Side-chain replacements in a minibinder against a bacterial CPCC domain protein

The target is a bacterial cysteine-rich CPCC domain-containing protein: MADLPHRCPCCGCKTLATRGAYDICPVCFWEDDGQDDDDADDVRGGPNGDLSLTAGRANYRLFGASREQDLPHVRRPNPHEIADDS

The starting binder has 65 residues: SMEEEKERVRAEVVAENPDLSDSQLREIAGFFNDVIKHPGNIASVDLFREKLEAKIANLKLAAAQ

In silico complex, binder last:
């Protein structure tokens, strides 16, 4: 119950119960519309606005959230959300 | 159609939340547009309502701090 099976494609943390269900990652606040590596450069204009997944990943690395406006709402990942499960 | 039913649900749920700001409405519009463009992501009207209500609840929490 504490471990969720899917990694957020933006921050890599195990925060998603399913993929593509529009759940919001609590660590980086990316809204999972189903984007992943194969369409990471696409700007879909959906729940993540003008961001591609590539841009969201860059933002997370730079300031800790997928979008600057979501900084007040993010949190540091728990250790089990980072841990290698393969 | 599933799209028409999701549109009707979106209109109903938004009407039930008259205190949504213009910014919050734009977030909902982006969410809805993506749902319609990728119908396999949310395959039922019941699941769509659940996700839409969760989206609105999160937007309100963010606004309240």
């Amino acid at each position: 119950m504490a471990d969720l099976p899917h990694r957020c494609p933006c921050c890599g943390c195990k925060t998603l119960a399913t993929r593509g269900a529009y759940d919001i990652c609590p660590v980086c606040f990316w809204e999972d519309d189903g984007q992943d590596d194969d369409d990471a450069d696409d700007v879909r204009g959906g729940p993540n606005g003008d961001l591609s997944l590539t841009a969201g990943r860059a933002n997370y690395r730079l300031f800790g959230a997928s979008r600057e406006q979501d900084l007040p709402h993010v949190r540091r990942p728990n250790p089990h959300e980072i841990a290698d499960d393969s | 159609s599933m799209e028409e039913e999701k549109e009707r649900v979106r209109a109903e749920v938004v009407a039930e939340n008259p205190d949504l700001s213009d910014s919050q409405l734009r977030e909902i519009a982006g969410f809805f547009n993506d749902v319609i463009k990728h119908p396999g992501n949310i395959a039922s009207v019941d699941l769509f309502r659940e996700k839409l209500e969760a989206k609105i609840a999160n937007l309100k929490l963010a606004a309240a701090q």

The site on the target includes strand residues Tyr22, Asp23, Ile24, Phe29 and Glu31, loops carrying Gly20, Asp33, Arg44 and Pro47, and the stretch from Arg67 to His73. All structures and outcomes here are computed predictions, with no experiment behind them. Each step modifies the reference, meaning the best design so far, and is compared with it.

The first step is Lys55His in binder helix 3, where the lysine forms a salt bridge with target Glu31. The variant outperforms the start in silico and becomes the reference. His55 hydrogen-bonds to Glu31 and also rests on target Pro47, so a compact polar ring may suit this spot. Contacts shift elsewhere too, with binder Phe31 now reaching Pro47.

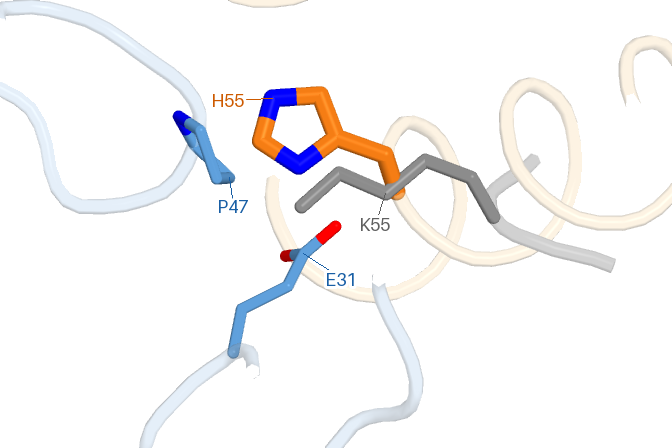
Lys55His beside target Glu31 and Pro47, with the old side chain gray, the new one orange and target residues blue. The close-ups each come from a single predicted structure, whose polar contacts are dashed; a bond that most other predictions lack is treated as absent in the text.

Next is Phe31Asn in helix 2, whose phenyl ring lies against target Tyr22 and Pro47. This is a far poorer predicted binder and is dropped. It cannot be placed reliably on the target, probably because a small amide cannot supply the nonpolar surface those rings favor.

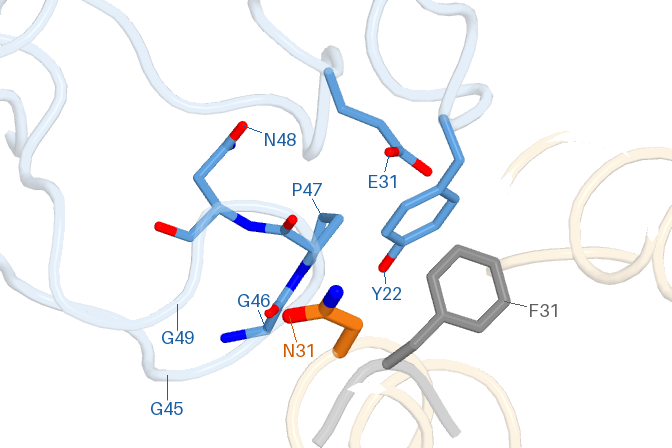
Phe31Asn, overlaid on the earlier design's pose, near target Tyr22 and Pro47.

Ile36Val and Asn58Lys come together. Ile36 has no persistent target contact, while Asn58 touches target Ile24 and Phe29. In silico the pair outperforms the reference by a wide margin, and both are kept. Val36 stays out of the interface. Lys58 retains the packing, hydrogen-bonds to the Phe29 backbone and forms a salt bridge with target Glu31. That is a plausible source of the gain, although neither replacement is tried alone.

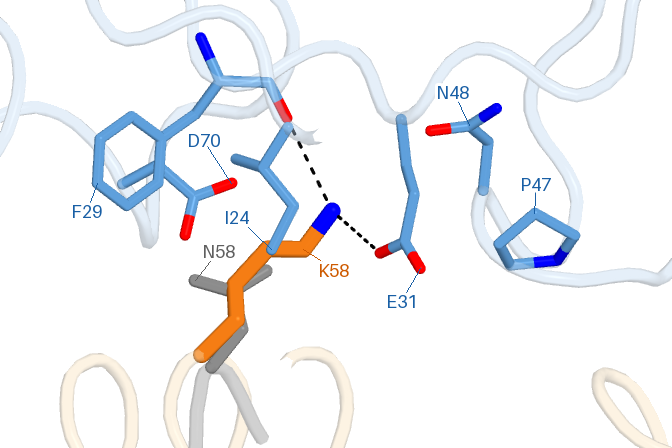
Asn58Lys among target Ile24, Phe29 and Glu31.

Asp34Glu is paired with Leu61Gln. Asp34 hydrogen-bonds to target Tyr22 and pairs with target Arg44; Leu61 leans on target Phe29 and His73. The result is a poorer predicted binder, so the reference stands. Glu34 keeps the salt bridge but loses some hydrogen bonding to Tyr22, binder His38 leaves Arg44, and Gln61 gives up Phe29. Either extra length at 34 or polarity at 61 could be responsible.

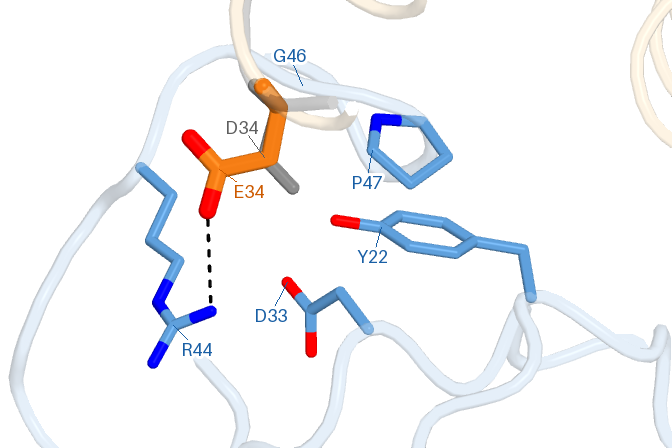
Asp34Glu with target Tyr22, Asp33 and Arg44.

Lys51Arg changes a residue that bonds to the backbone of target Ala21 and pairs with target Asp23. Predicted binding is about the same, and lysine stays. Arginine preserves both interactions, which suggests that either positive side chain serves.

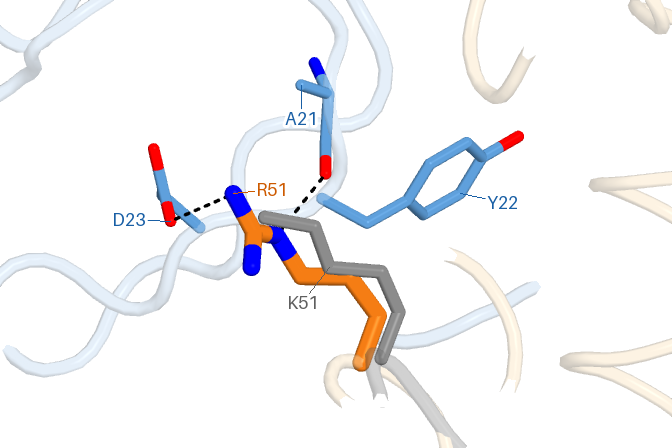
Lys51Arg next to target Ala21, Tyr22 and Asp23.

Glu27Lys and Asp34His replace acids that form salt bridges with target Arg67 and Arg44, respectively. The variant underperforms in silico and is set aside. Lys27 finds no lasting partner, while His34 hydrogen-bonds to target Tyr22 and Asp33. The lost charge pairs likely outweigh what histidine adds.

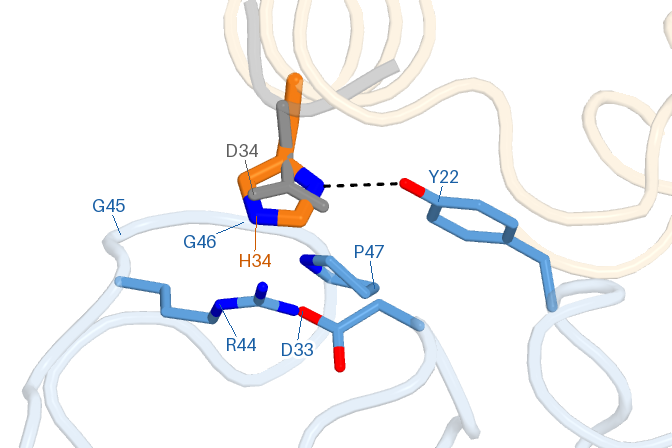
Asp34His amid target Tyr22, Asp33 and Arg44.

The next step combines Val35Trp, at a contact with target Tyr22, and Ala62Tyr, at a contact with target Gln69. Together they give a poorer predicted binder, and neither is kept. Trp35 still meets Tyr22, and Tyr62 gains a hydrogen bond to target Asp70. However, binder Lys51 and Lys58 lose their bonds to the target backbone, and binder Glu27 its salt bridge. Perhaps the added bulk nudges the helices out of place.

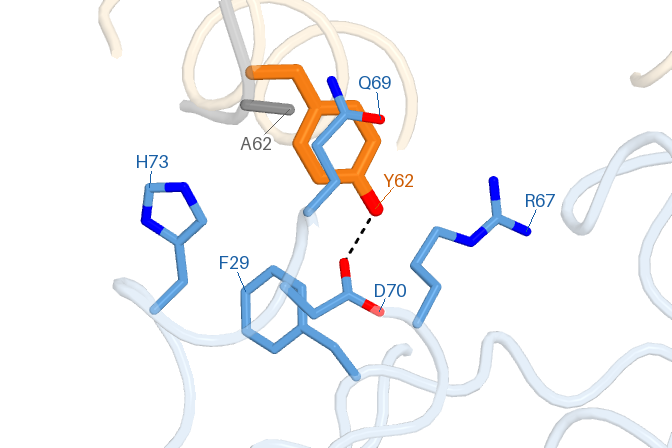
Ala62Tyr near target Gln69, Asp70 and His73.

Arg10Leu accompanies Asn41Gln. Arg10, in helix 1, makes no regular target contact; Asn41, in a loop, touches target Gly20 and bonds to the backbone of target Asp33. This design is a better predicted binder, and both replacements carry forward. Leu10 remains off the interface, whereas Gln41 bonds to the backbones of both Gly20 and Asp33 and meets target Tyr22. The longer amide may reach better, though an effect of Leu10 on the binder's fold cannot be excluded.

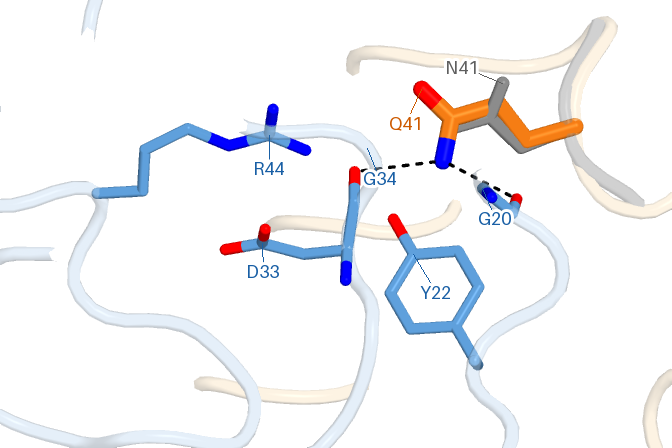
Asn41Gln with target Gly20, Tyr22 and Asp33.

Val35Ile and Ile42Phe both enlarge side chains that sit against target Tyr22. The combination underperforms in silico and is discarded. Both new residues still touch the tyrosine, but backbone hydrogen bonds from binder Asp34 to Tyr22 and from binder Gln41 to target Gly20 disappear, possibly through crowding.

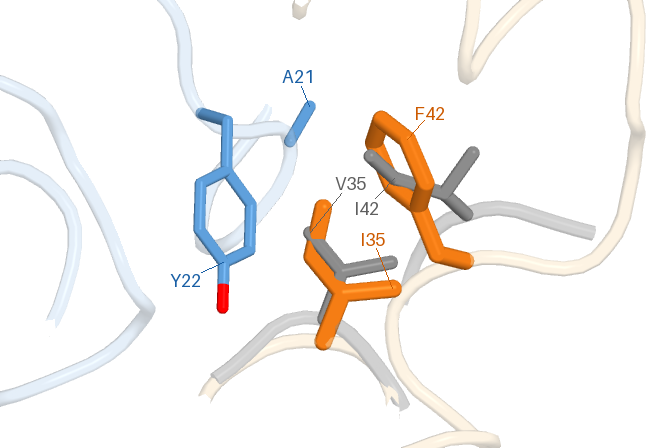
Ile42Phe and Val35Ile beside target Ala21 and Tyr22.

Near the binder's C-terminus come Leu61Val and Gln65Arg, where the original residues contact target His73 and Pro72, respectively. The variant is a much poorer predicted binder, leaving the reference unchanged. Val61 holds on to His73, while Arg65 loses Pro72. So modest a change in contacts does not explain the size of the drop.

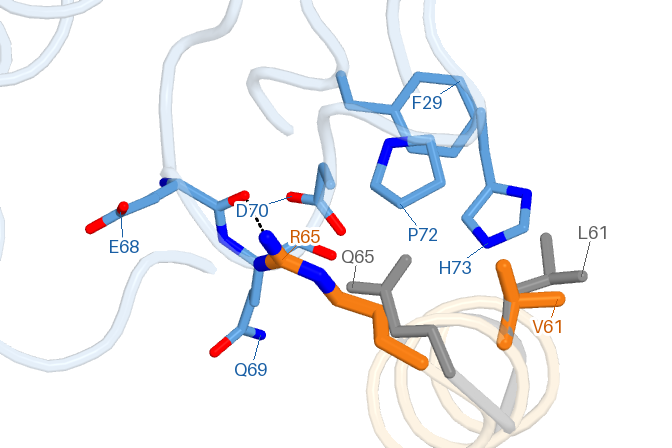
Leu61Val and Gln65Arg near target Phe29, Pro72 and His73.

Phe31Arg with Lys58His alters the ring lying on target Tyr22 and Pro47 and the lysine engaging target Ile24, Phe29 and Glu31. It underperforms severely in silico and is dropped. No dependable bound arrangement emerges. Losing Phe31 may be enough, as Phe31Asn suggests, so the histidine's share is unknown.

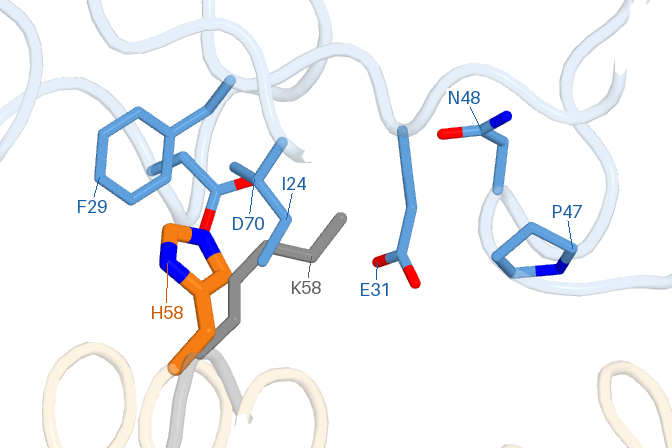
Lys58His, superimposed on the earlier design's pose, with target Ile24, Phe29 and Glu31.

Val35Asn and Gln41Ile change a nonpolar contact with target Tyr22 and an amide bonded to the target backbone at Gly20 and Asp33. Out comes a far poorer predicted binder, which is not retained. Both residues touch Tyr22, but the isoleucine side chain cannot hydrogen-bond, and binder Phe31 slips off target Pro47. The missing bonds and the cost of partly burying Asn35 may both contribute.

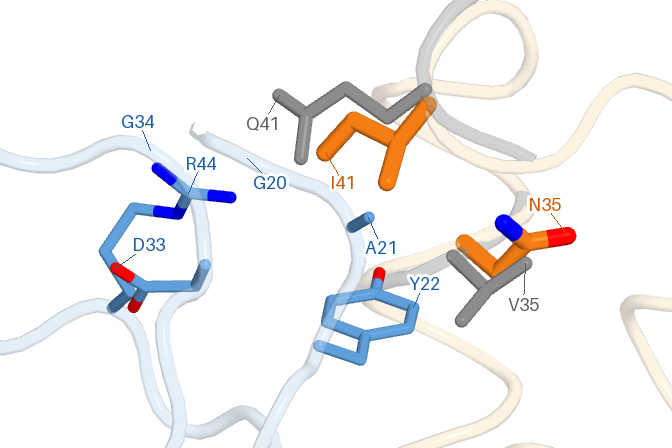
Gln41Ile and Val35Asn around target Gly20, Tyr22 and Asp33.

Val35Ile is then made alone, again at the contact with target Tyr22. It performs about level with the reference in silico, so valine remains. Ile35 keeps that contact, although binder Asp34 loses its backbone hydrogen bond to Tyr22. This points to Ile42Phe, alone or in combination, as the trouble in the earlier pair.

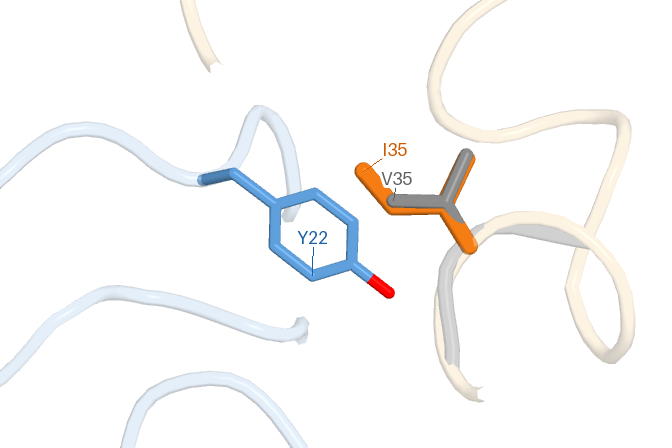
Val35Ile against target Tyr22.

His38Trp replaces a loop residue that lies along target Arg44 and hydrogen-bonds to it. The variant greatly underperforms in silico, and histidine stays. Trp38 touches Arg44 without the hydrogen bond, suggesting that a larger ring cannot substitute for a well-placed acceptor.

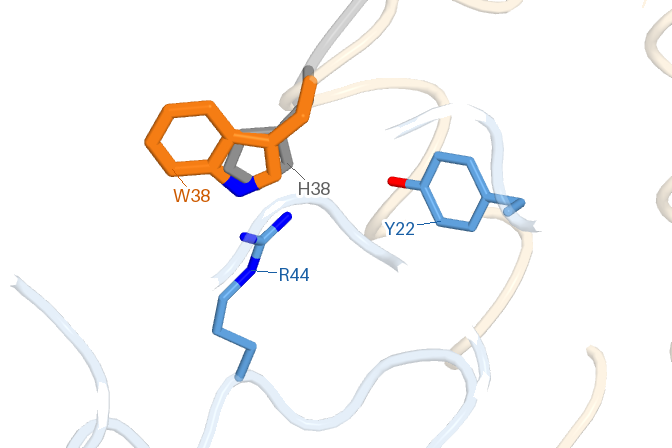
His38Trp with target Tyr22 and Arg44.

In Leu61His, the outgoing leucine rests on target His73 and shares a backbone hydrogen bond with it. Histidine makes a poorer predicted binder and is not adopted. The same contacts persist, so they offer no explanation, though leucine's greater hydrophobicity may matter.

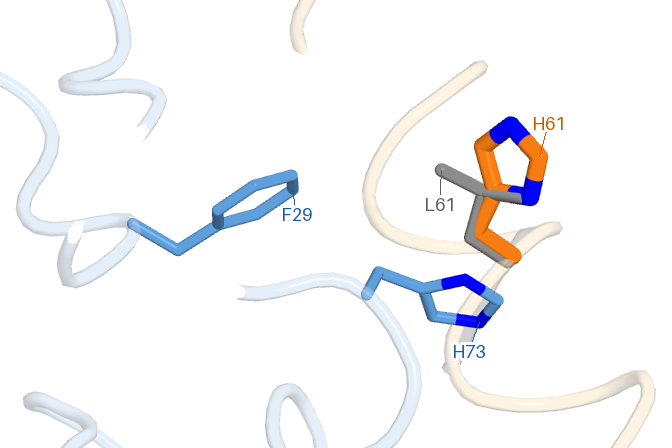
Leu61His by target Phe29 and His73.

Asp34Lys and Lys58Glu reverse the charges paired with target Arg44 and Glu31, respectively. This variant underperforms heavily in silico and is rejected. Its position on the target is too uncertain to assign contacts, but repulsion in place of each salt bridge is a likely cause.

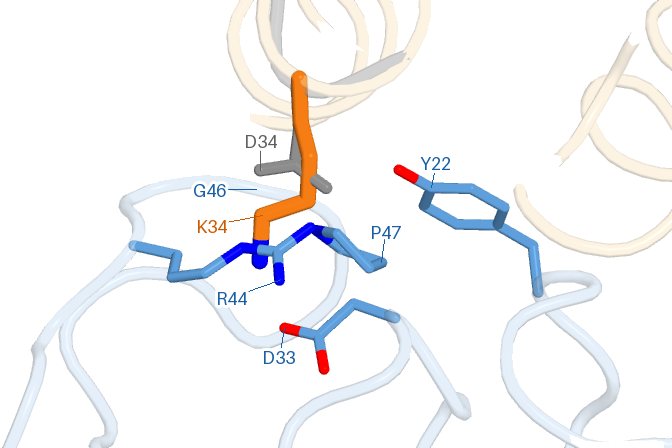
Asp34Lys, mapped onto the earlier design's pose, near target Tyr22, Asp33 and Arg44.

The best design overall, a far better predicted binder than the start, carries Arg10Leu, Ile36Val, Asn41Gln, Lys55His and Asn58Lys: SMEEEKERVLAEVVAENPDLSDSQLREIAGFFNDVVKHPGQIASVDLFREKLEAHIAKLKLAAAQ

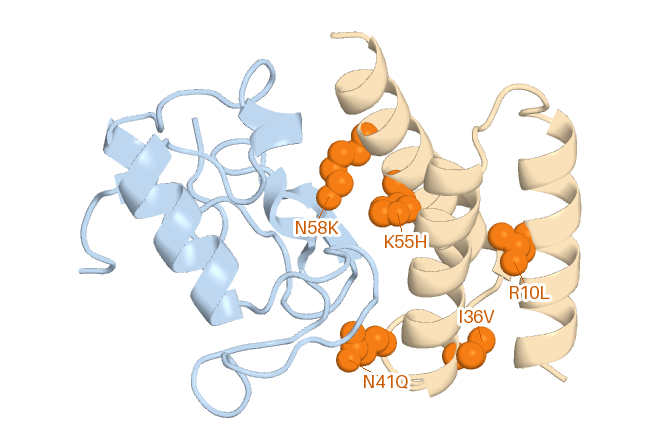
The final complex, with the target pale blue, the binder pale orange and side chains that differ from the start as orange spheres.

The predictions favor a binder that surrounds target Tyr22 with nonpolar side chains: phenylalanine at 31, valine or isoleucine at 35, and isoleucine at 42. Around these they favor matched polar groups, with binder Asp34 and His38 facing target Arg44, and Gln41 reaching the target backbone. Along helix 3, the preferred residues are lysine or arginine at 51 for target Asp23, His55 and Lys58 for target Glu31, and Leu61 for target His73.

The clearest things to avoid, from single replacements, are a small polar residue at 31, tryptophan at 38 and histidine at 61. Paired replacements also argue, less specifically, against large aromatics at 35, 42 or 62, a nonpolar residue at 41, Leu61Val with Gln65Arg, and reversing the charges that complement the target.